# Nanobody variants against a four helix bundle protein from Flavobacteriales

The target was a four helix bundle protein from Flavobacteriales: MKRFDLEERLIDFAANVILFTNHVEKSYAGNHLTGQIIRSSTSPALNYGEAQSAESNKDFVHKMGICLKELRETNNCLKIIERANLHSNSKILDQLKLEANELISIFVASIKTAKKNAEKK

The starting nanobody, numbered sequentially along its chain, was: QLQLVESGGGLVQAGGSMRLSCAASGSVGSYRMGWHRQAPGKQRELVAAISILVITYDDSVKGRFTISRDNTKNTVYLQMNSLKVEDTAVYYCARRSPLSPGGYDYWGQGTQVTVSS

The predicted pose of the binder on its target:
């Protein structure tokens, strides 16, 4: 049986962003933002896998912080693409922004809990 | 409160086809939706999922099953072709939890699919 978990959700998000880049204008700006968003959208999945193997709570918080930073970068790239009108599908873009915000909220909550637990030791 | 209602199940001969529907009481187009199944004595397993642009299938159903959705009807579908006896199970529609690290927060009641040889 396969369970859908946070790592799979991050992989799914990255894949959706990559497919969305087919709707981004092939201009100098569009190509630049495509390169940036592919890096930032894939990085959380890679770093979260390492966070699951963290040797300490401090290491976990650090790796989760990297994921959070990259998710925020991805969301900002989506907003820039939107405002610069560099895309051809606003419904997909809106759905991606919603998912990015939900993932950001999950990571914020997870980091907050991990920091709170470390302070009680 | 989101409600999910599955329909379309029943008895079918091996090699046959069947289409399941999952009617949602509200908008689900922004969510990852999944079809899961549970055969007698086995754990519930993901069969197919659909998110924004990405579709995922369990290896056992690739090429035979197709997940789709119609957001204007708030409905998710599972087209099942070339059915096998091992596809016999209760099939559940589910929505991914928006704020937990995975898993599903709303489930339908399920619809029975029975494939006879």
């Amino acid at each position: 049986m396969k369970r859908f978990d946070l790592e799979e959700r991050l992989i799914d998000f990255a894949a959706n962003v990559i497919l969305f880049t087919n709707h981004v204008e092939k201009s100098y700006a569009g190509n630049h933002l495509t390169g940036q968003i592919i890096r930032s959208s894939t990085s959380p999945a890679l770093n979260y896998g390492e966070a699951q193997s963290a040797e300490s709570n401090k290491d976990f918080v650090h790796k989760m912080g990297i994921c959070l930073k990259e998710l925020r970068e991805t969301n900002n790239c989506l907003k820039i693409i939107e405002r610069a009108n560099l895309h051809s599908n606003s419904k997909i873009l809106d759905q991606l922004k919603l998912e990015a915000n939900e993932l950001i909220s999950i990571f914020v909550a997870s980091i907050k809990t991990a920091k709170k637990n470390a302070e009680k030791k | 409160q989101l409600q999910l209602v599955e329909s379309g199940g029943g008895l079918v001969q091996a090699g046959g086809s069947m289409r399941l529907s999952c009617a949602a009481s509200g908008s689900v187009g922004s969510y990852r939706m999944g079809w899961h199944r549970q055969a007698p004595g086995k754990q519930r397993e993901l069969v197919a999922a659909i998110s924004i642009l990405v579709i995922t299938y369990d290896d056992s159903v690739k090429g035979r099953f197709t997940i789709s959705r119609d957001n204007t009807k708030n409905t998710v579908y599972l087209q099942m072709n070339s059915l096998k006896v091992e596809d016999t199970a209760v099939y559940y529609c589910a929505r991914r939890s928006p704020l937990s690290p995975g898993g599903y927060d709303y489930w339908g009641q399920g619809t029975q699919v029975t494939v006879s040889s």

All structures and outcomes here come from computed predictions, not from measurements.

## Round 1: R32->L/S100->V

The predicted consequence of R32->L/S100->V for complex formation was a loss. In the starting binder, R32 formed a salt bridge with target D12 and lay against target F4, while the S100 backbone hydrogen-bonded to target R9. The variant could not be placed reliably. Leucine cannot form the salt bridge, a plausible cost, although the two mutations were not separated.

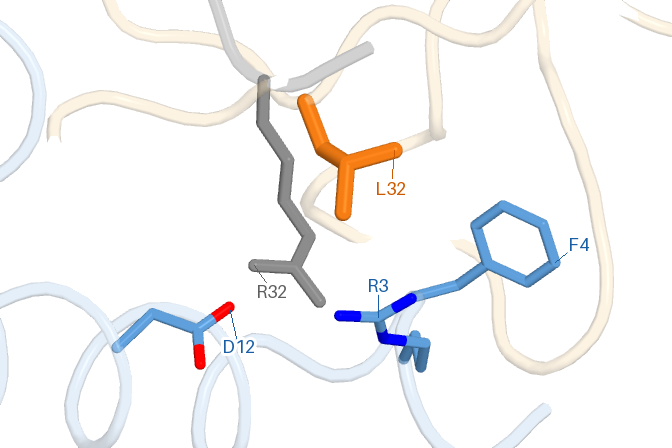
R32->L near target R3, F4 and D12, with the old side chain gray, the new one orange and target residues blue. The close-ups each come from a single predicted structure, whose polar contacts are dashed; the text follows the consensus of the predictions, so the two can differ.

## Round 2: V54->A/L99->G

With V54->A/L99->G, predicted binding worsened. Binder V54 had rested against target D12, A15 and N16, whereas binder L99 only grazed target E102 and I106. Both mutations removed nonpolar surface, but without a dependable model of the new complex, neither could be singled out.

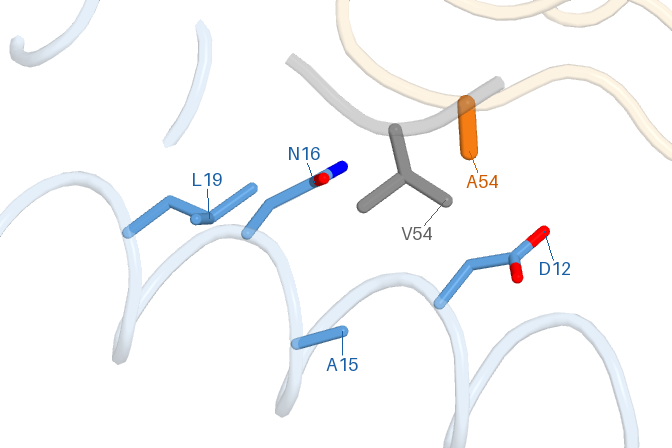
V54->A beside target D12, A15, N16 and L19.

## Round 3: G29->F

G29->F registered as unfavorable for modelled binding. The backbone of binder G29 had hydrogen-bonded to target Q95, and the variant's position on the target was uncertain. Phenylalanine may have crowded the first binding loop, CDR1, or restricted a backbone shape that glycine allowed. The starting sequence remained the working design.

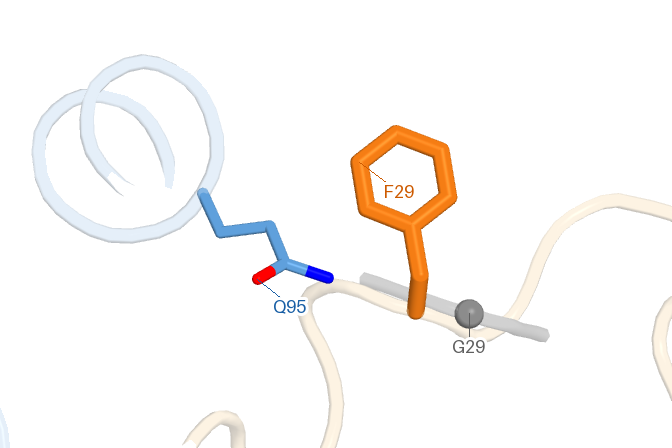
G29->F beside target Q95.

## Round 4: Y31->P

The predicted effect of Y31->P on binding was favorable, and the mutation was kept. Binder Y31 had only brushed target E102, whereas proline sat against target E99. Binder I52 and P98 gained contacts with target N16 and E102, respectively, although binder G29 lost its hydrogen bond to target Q95. Proline restricts the backbone and may have held CDR1 in a shape that seated the neighboring loops better.

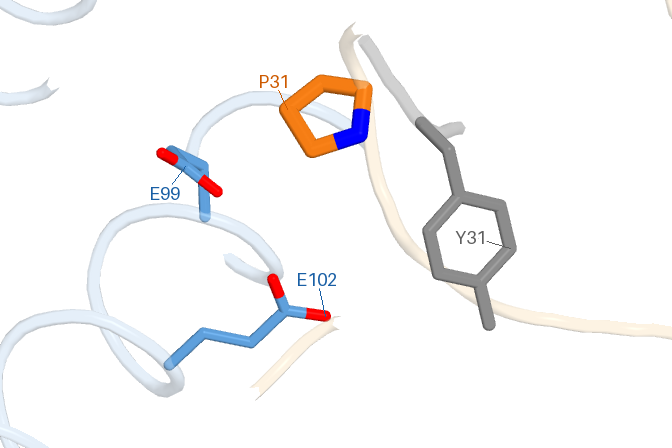
Y31->P near target E99 and E102.

## Round 5: S51->H

After S51->H, the binder was predicted to hold the target more tightly than the working design did, and histidine was carried forward. Serine had hydrogen-bonded to target D12 and N16. Histidine made a backbone hydrogen bond to N16 and reached target E99, which binder P31 no longer leaned on. Binder S30 also settled against target Q95. The larger ring probably spanned this part of the helical surface better.

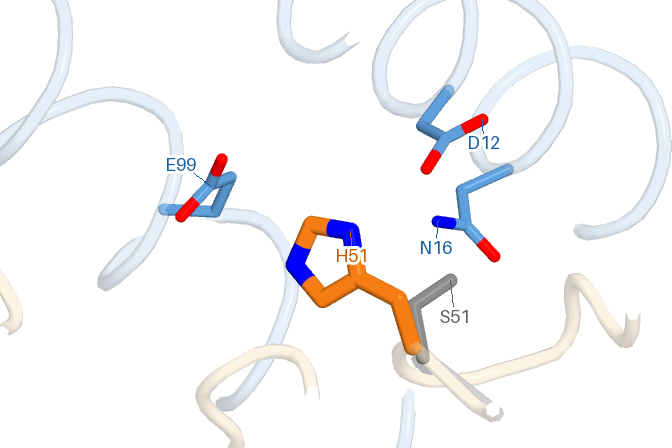
S51->H among target D12, N16 and E99.

## Round 6: L53->V

L53->V brought a loss in predicted complex formation. Both residues made a backbone hydrogen bond to target N16 and contacted the nonpolar target residues L19 and I92. Binder I52, however, lost its contact with I92, while binder P101 gained one with target L6. The shorter, beta-branched valine may have altered how CDR2 covered the hydrophobic patch.

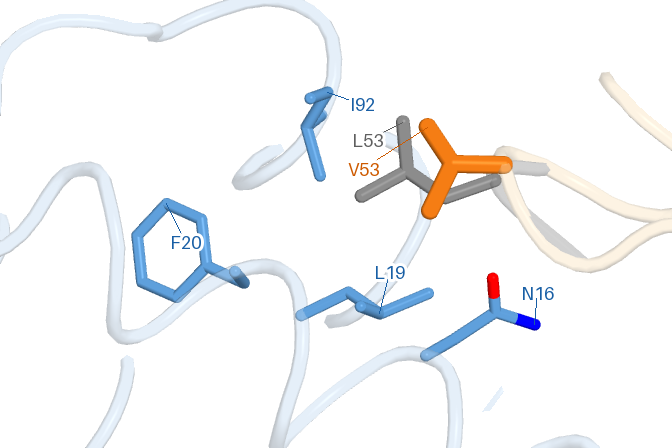
L53->V near target N16, L19, F20 and I92.

## Round 7: S97->G/P101->S

With S97->G/P101->S, predicted binding held about level, and the pair was not adopted. Binder position 97 had only marginal contact with target R9 before and after. Binder P101 had skimmed target D5, L6, R9 and I106, while serine formed a backbone-to-backbone hydrogen bond with L6. That bond brought no evident net benefit in this pair.

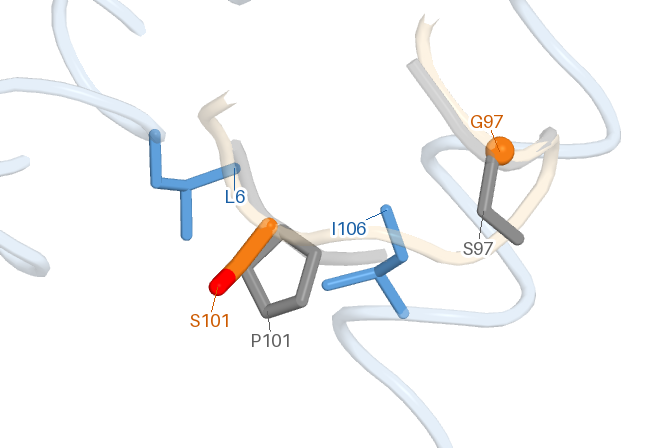
S97->G/P101->S with target L6 and I106.

## Round 8: H51->N

H51->N was computed to be unfavorable for binding. Asparagine preserved the backbone hydrogen bond to target N16 and added a hydrogen bond to target D12, but gave up histidine's contact with target E99. As with the original serine, a small polar side chain engaging D12 appeared less useful than a ring reaching E99.

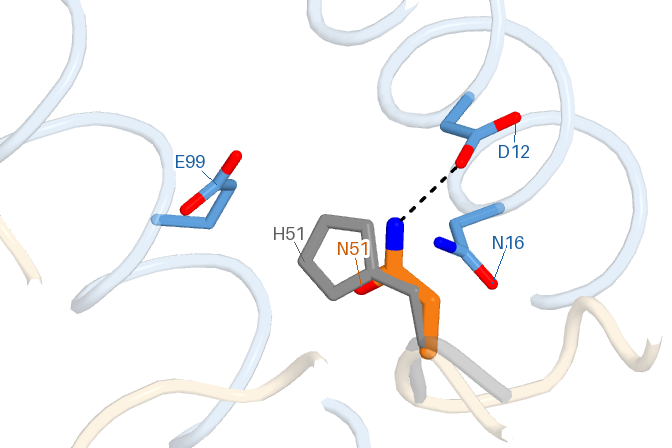
H51->N among target D12, N16 and E99.

## Round 9: S30->G/P101->G

The effect of S30->G/P101->G on predicted binding was neutral, leaving the working design unchanged. Binder S30 had lain against target Q95 and hydrogen-bonded to it. Glycine scarcely reached Q95, but the backbone of binder G29 bonded to it instead. Similarly, binder G101 gained a backbone hydrogen bond with target L6 as binder G103 lost one with target F4. These exchanges may have cancelled out.

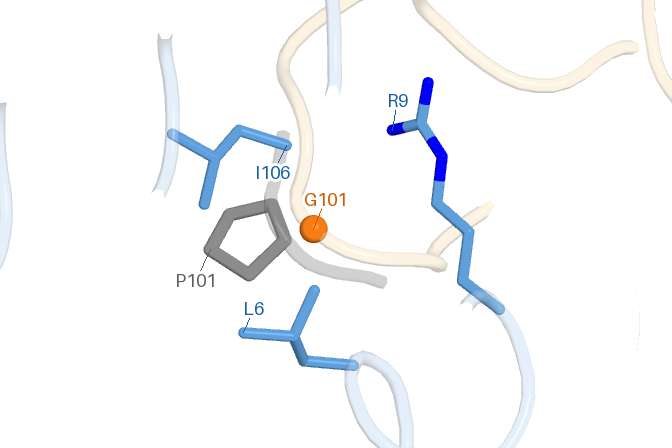
P101->G near target L6, R9 and I106.

## Round 10: H51->N/S100->E

After H51->N/S100->E, the binder was expected to hold the target more loosely than the working design. Binder N51 again traded target E99 for D12, and binder E100 kept the backbone hydrogen bond to target R9 without forming a salt bridge. Binder R32 lost its bridge to D12 and pressed against the like-charged R9, while contact with target Q95 passed from binder S30 to P31. Because H51->N had been detrimental alone, the glutamate's contribution remained unclear.

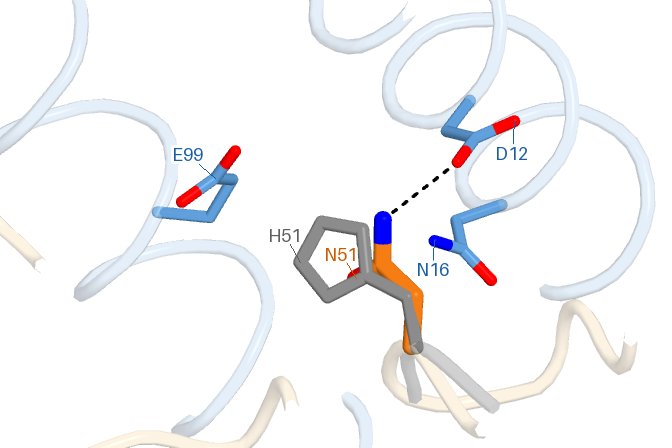
H51->N with target D12, N16 and E99.

## Round 11: I52->E

The predicted consequence of I52->E for complex formation was a large loss. Isoleucine had nestled among target N16, I92, Q95 and L96. Glutamate retained only the polar partners, N16 and Q95. The likely cost was twofold: hydrophobic contact disappeared, and a charge that prefers water entered a partly nonpolar site with no salt bridge to compensate.

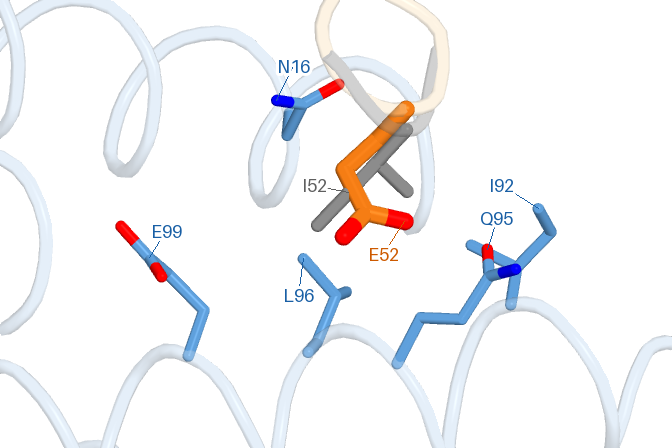
I52->E among target N16, I92, Q95, L96 and E99.

## Round 12: H51->K

With H51->K, modelled binding worsened. Lysine kept the backbone hydrogen bond to target N16 but left target E99 for a salt bridge with target D12. Binder R32 lost its own bridge to D12 and approached the positive target R9. Binder S30 and R96 also lost close contact with target Q95 and R9, respectively. The new charge pair seemed merely to displace an existing one.

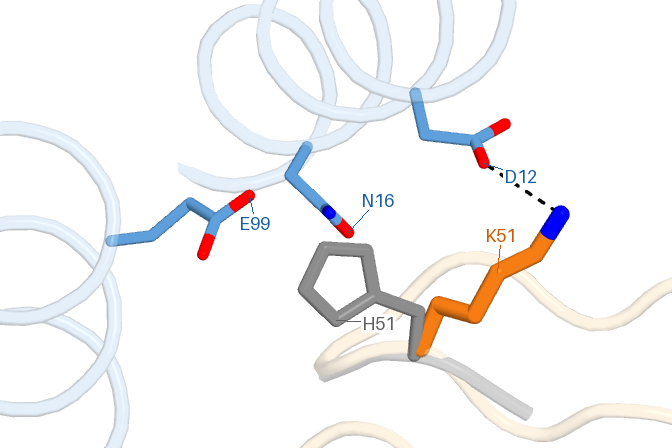
H51->K near target D12, N16 and E99.

## Round 13: V54->A/P101->L

V54->A/P101->L registered as unfavorable for predicted binding. Alanine retained the backbone hydrogen bond to target N16 but lacked valine's snug fit against target A15 and N16. Binder L101 replaced proline's glancing contacts with a backbone hydrogen bond to target L6 and contact with target I106. Those gains apparently did not offset the smaller side chain at binder position 54.

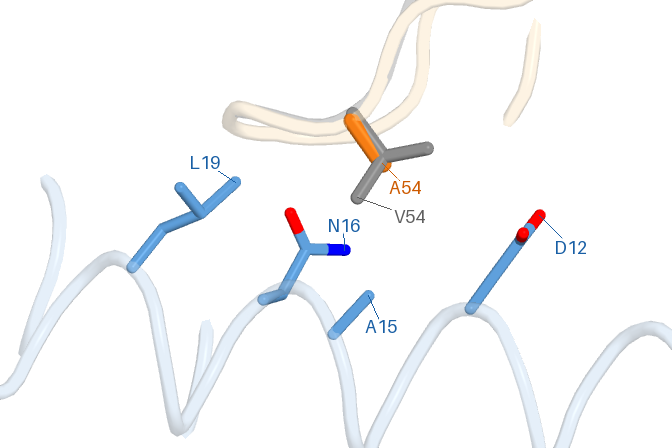
V54->A near target D12, A15, N16 and L19.

## Round 14: V54->A

The predicted effect of V54->A alone was detrimental to binding. Its backbone hydrogen bond to target N16 persisted, but close contact with target A15 and N16 gave way to contact with target D12. Binder P101 also moved against target L6. Alanine was probably too small to fill the site, which could account for the losses in rounds 2 and 13 as well.

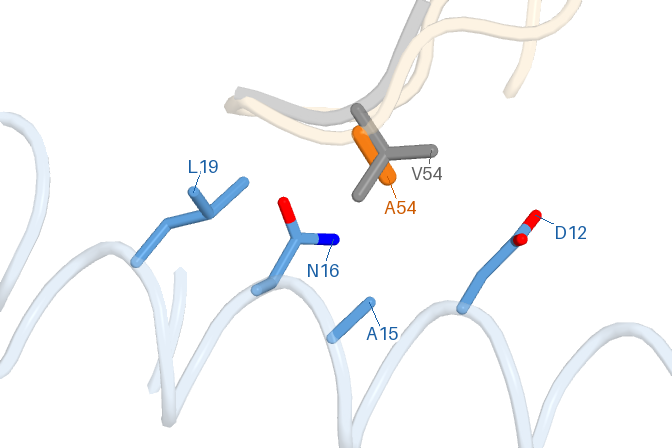
V54->A with target D12, A15, N16 and L19.

## Round 15: V54->Y

After V54->Y, the binder was predicted to hold the target far more loosely than the working design. Valine had fitted against target A15 and N16, whereas tyrosine yielded no trustworthy bound arrangement. Together with the alanine result, this suggested a shallow site with room for a small branched side chain but not an aromatic ring.

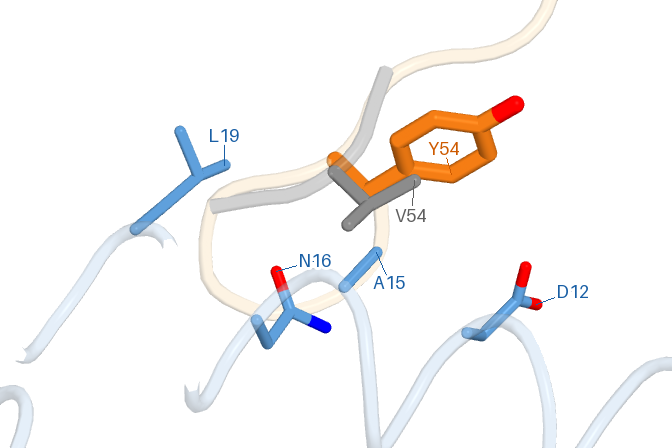
V54->Y beside target D12, A15, N16 and L19.

## Round 16: P101->I

P101->I made no appreciable difference to predicted complex formation and was not retained. In place of proline's light contacts, isoleucine formed a backbone hydrogen bond with target L6 and lay against target I106. The contacts did not explain why these additions brought no gain.

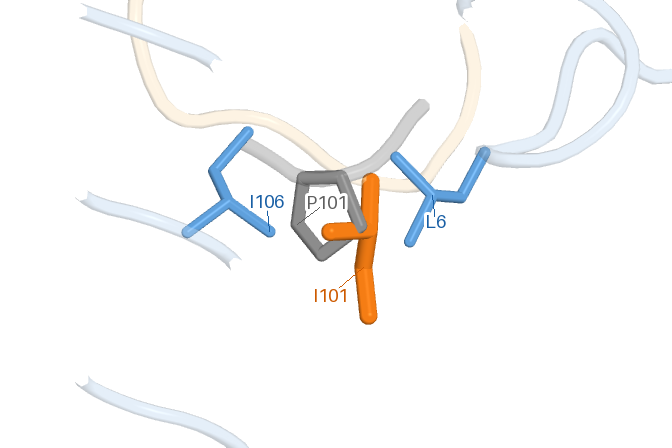
P101->I near target L6 and I106.

## Round 17: H51->Y

With H51->Y, computed binding worsened. Tyrosine kept histidine's contacts with target N16 and E99, added a hydrogen bond to E99 and pressed against target D12. Binder N71 and P101 gained contacts with target Q95 and L6, respectively. However, binder L99 withdrew from target E102, and binder G103 lost its backbone hydrogen bond with target F4. Reaching E99 was therefore not sufficient, and the bulkier ring may have displaced CDR3.

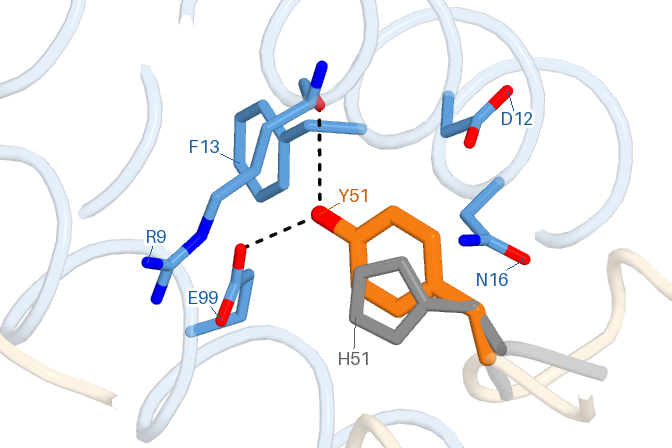
H51->Y among target R9, D12, F13, N16 and E99.

## Round 18: R32->I

R32->I was modelled as unfavorable for binding. Isoleucine preserved contact with target F4 but could not form the salt bridge with target D12. Binder H51 engaged D12 instead, exchanging its close fit against target E99 for a hydrogen bond. This single mutation supported the inference from round 1 that nonpolar contact could not replace arginine's charge.

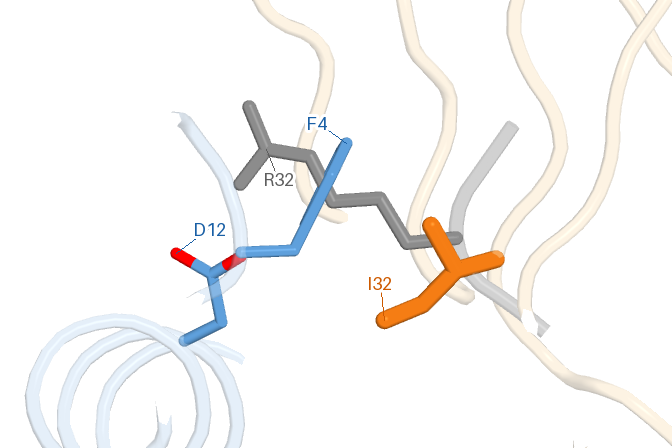
R32->I beside target F4 and D12.

## Round 19: P101->L/Y104->F

The predicted effect of P101->L/Y104->F on binding was favorable, and both mutations were kept. Where proline had made only light contact, binder L101 rested against target L6 and formed a backbone hydrogen bond with it. Binder position 104 had no persistent target contact before or after, so any effect of removing its hydroxyl was presumably indirect. Neither mutation was tested alone, so the gain could be assigned only to the pair.

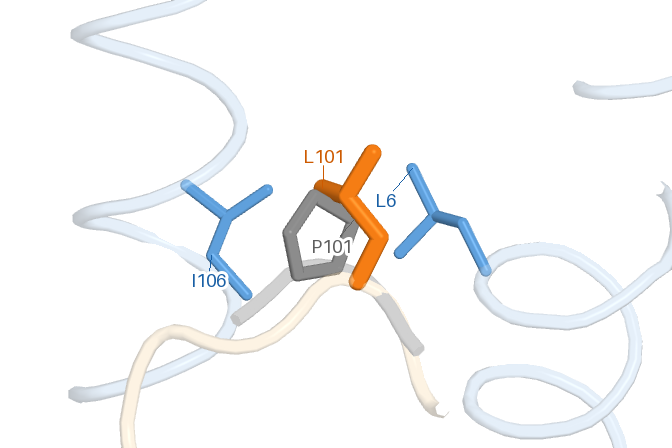
P101->L near target L6 and I106.

## Final design and interface preferences

The best design carried Y31->P/S51->H/P101->L/Y104->F: QLQLVESGGGLVQAGGSMRLSCAASGSVGSPRMGWHRQAPGKQRELVAAIHILVITYDDSVKGRFTISRDNTKNTVYLQMNSLKVEDTAVYYCARRSPLSLGGFDYWGQGTQVTVSS

Its predicted binding was far better than that of the starting nanobody, although confidence in the modelled interface was moderate.

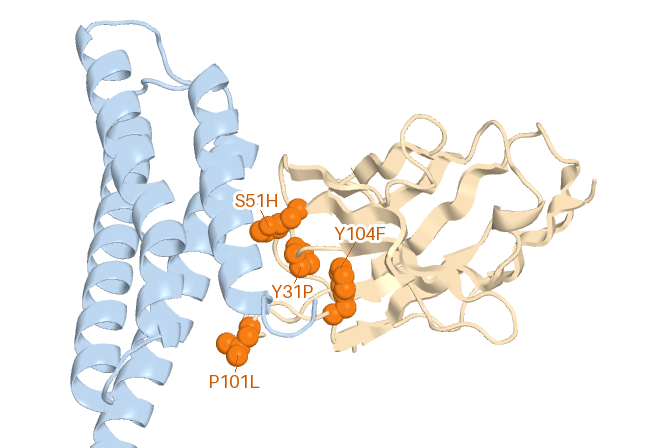
The whole final complex, with the target pale blue, the binder pale orange and side chains that differ from the start as orange spheres.

The predictions favored a hydrophobic CDR2 matched in size to the target's helices, with backbone hydrogen bonds to target N16. Binder I52 met target I92 and L96, binder L53 covered target L19 and I92, and binder V54 fitted against target A15. At binder position 51, histidine outperformed serine, asparagine, lysine and tyrosine, perhaps because it reached target E99 while leaving target D12 to binder R32. In CDR1, that arginine and a proline at 31 were preferred.

In CDR3, binder R96 formed a salt bridge with target E99, though it was never varied. Binder P98 and L99 lay against target E102, and the loop's backbone bonded to target R9 and L6. Binder position 101 tolerated several residues, with leucine favored in combination with F104.

The predictions argued against an acidic residue at binder position 52, shortening 53 to valine, a smaller or much larger side chain at 54, and changes that removed or competed with the salt bridge between binder R32 and target D12.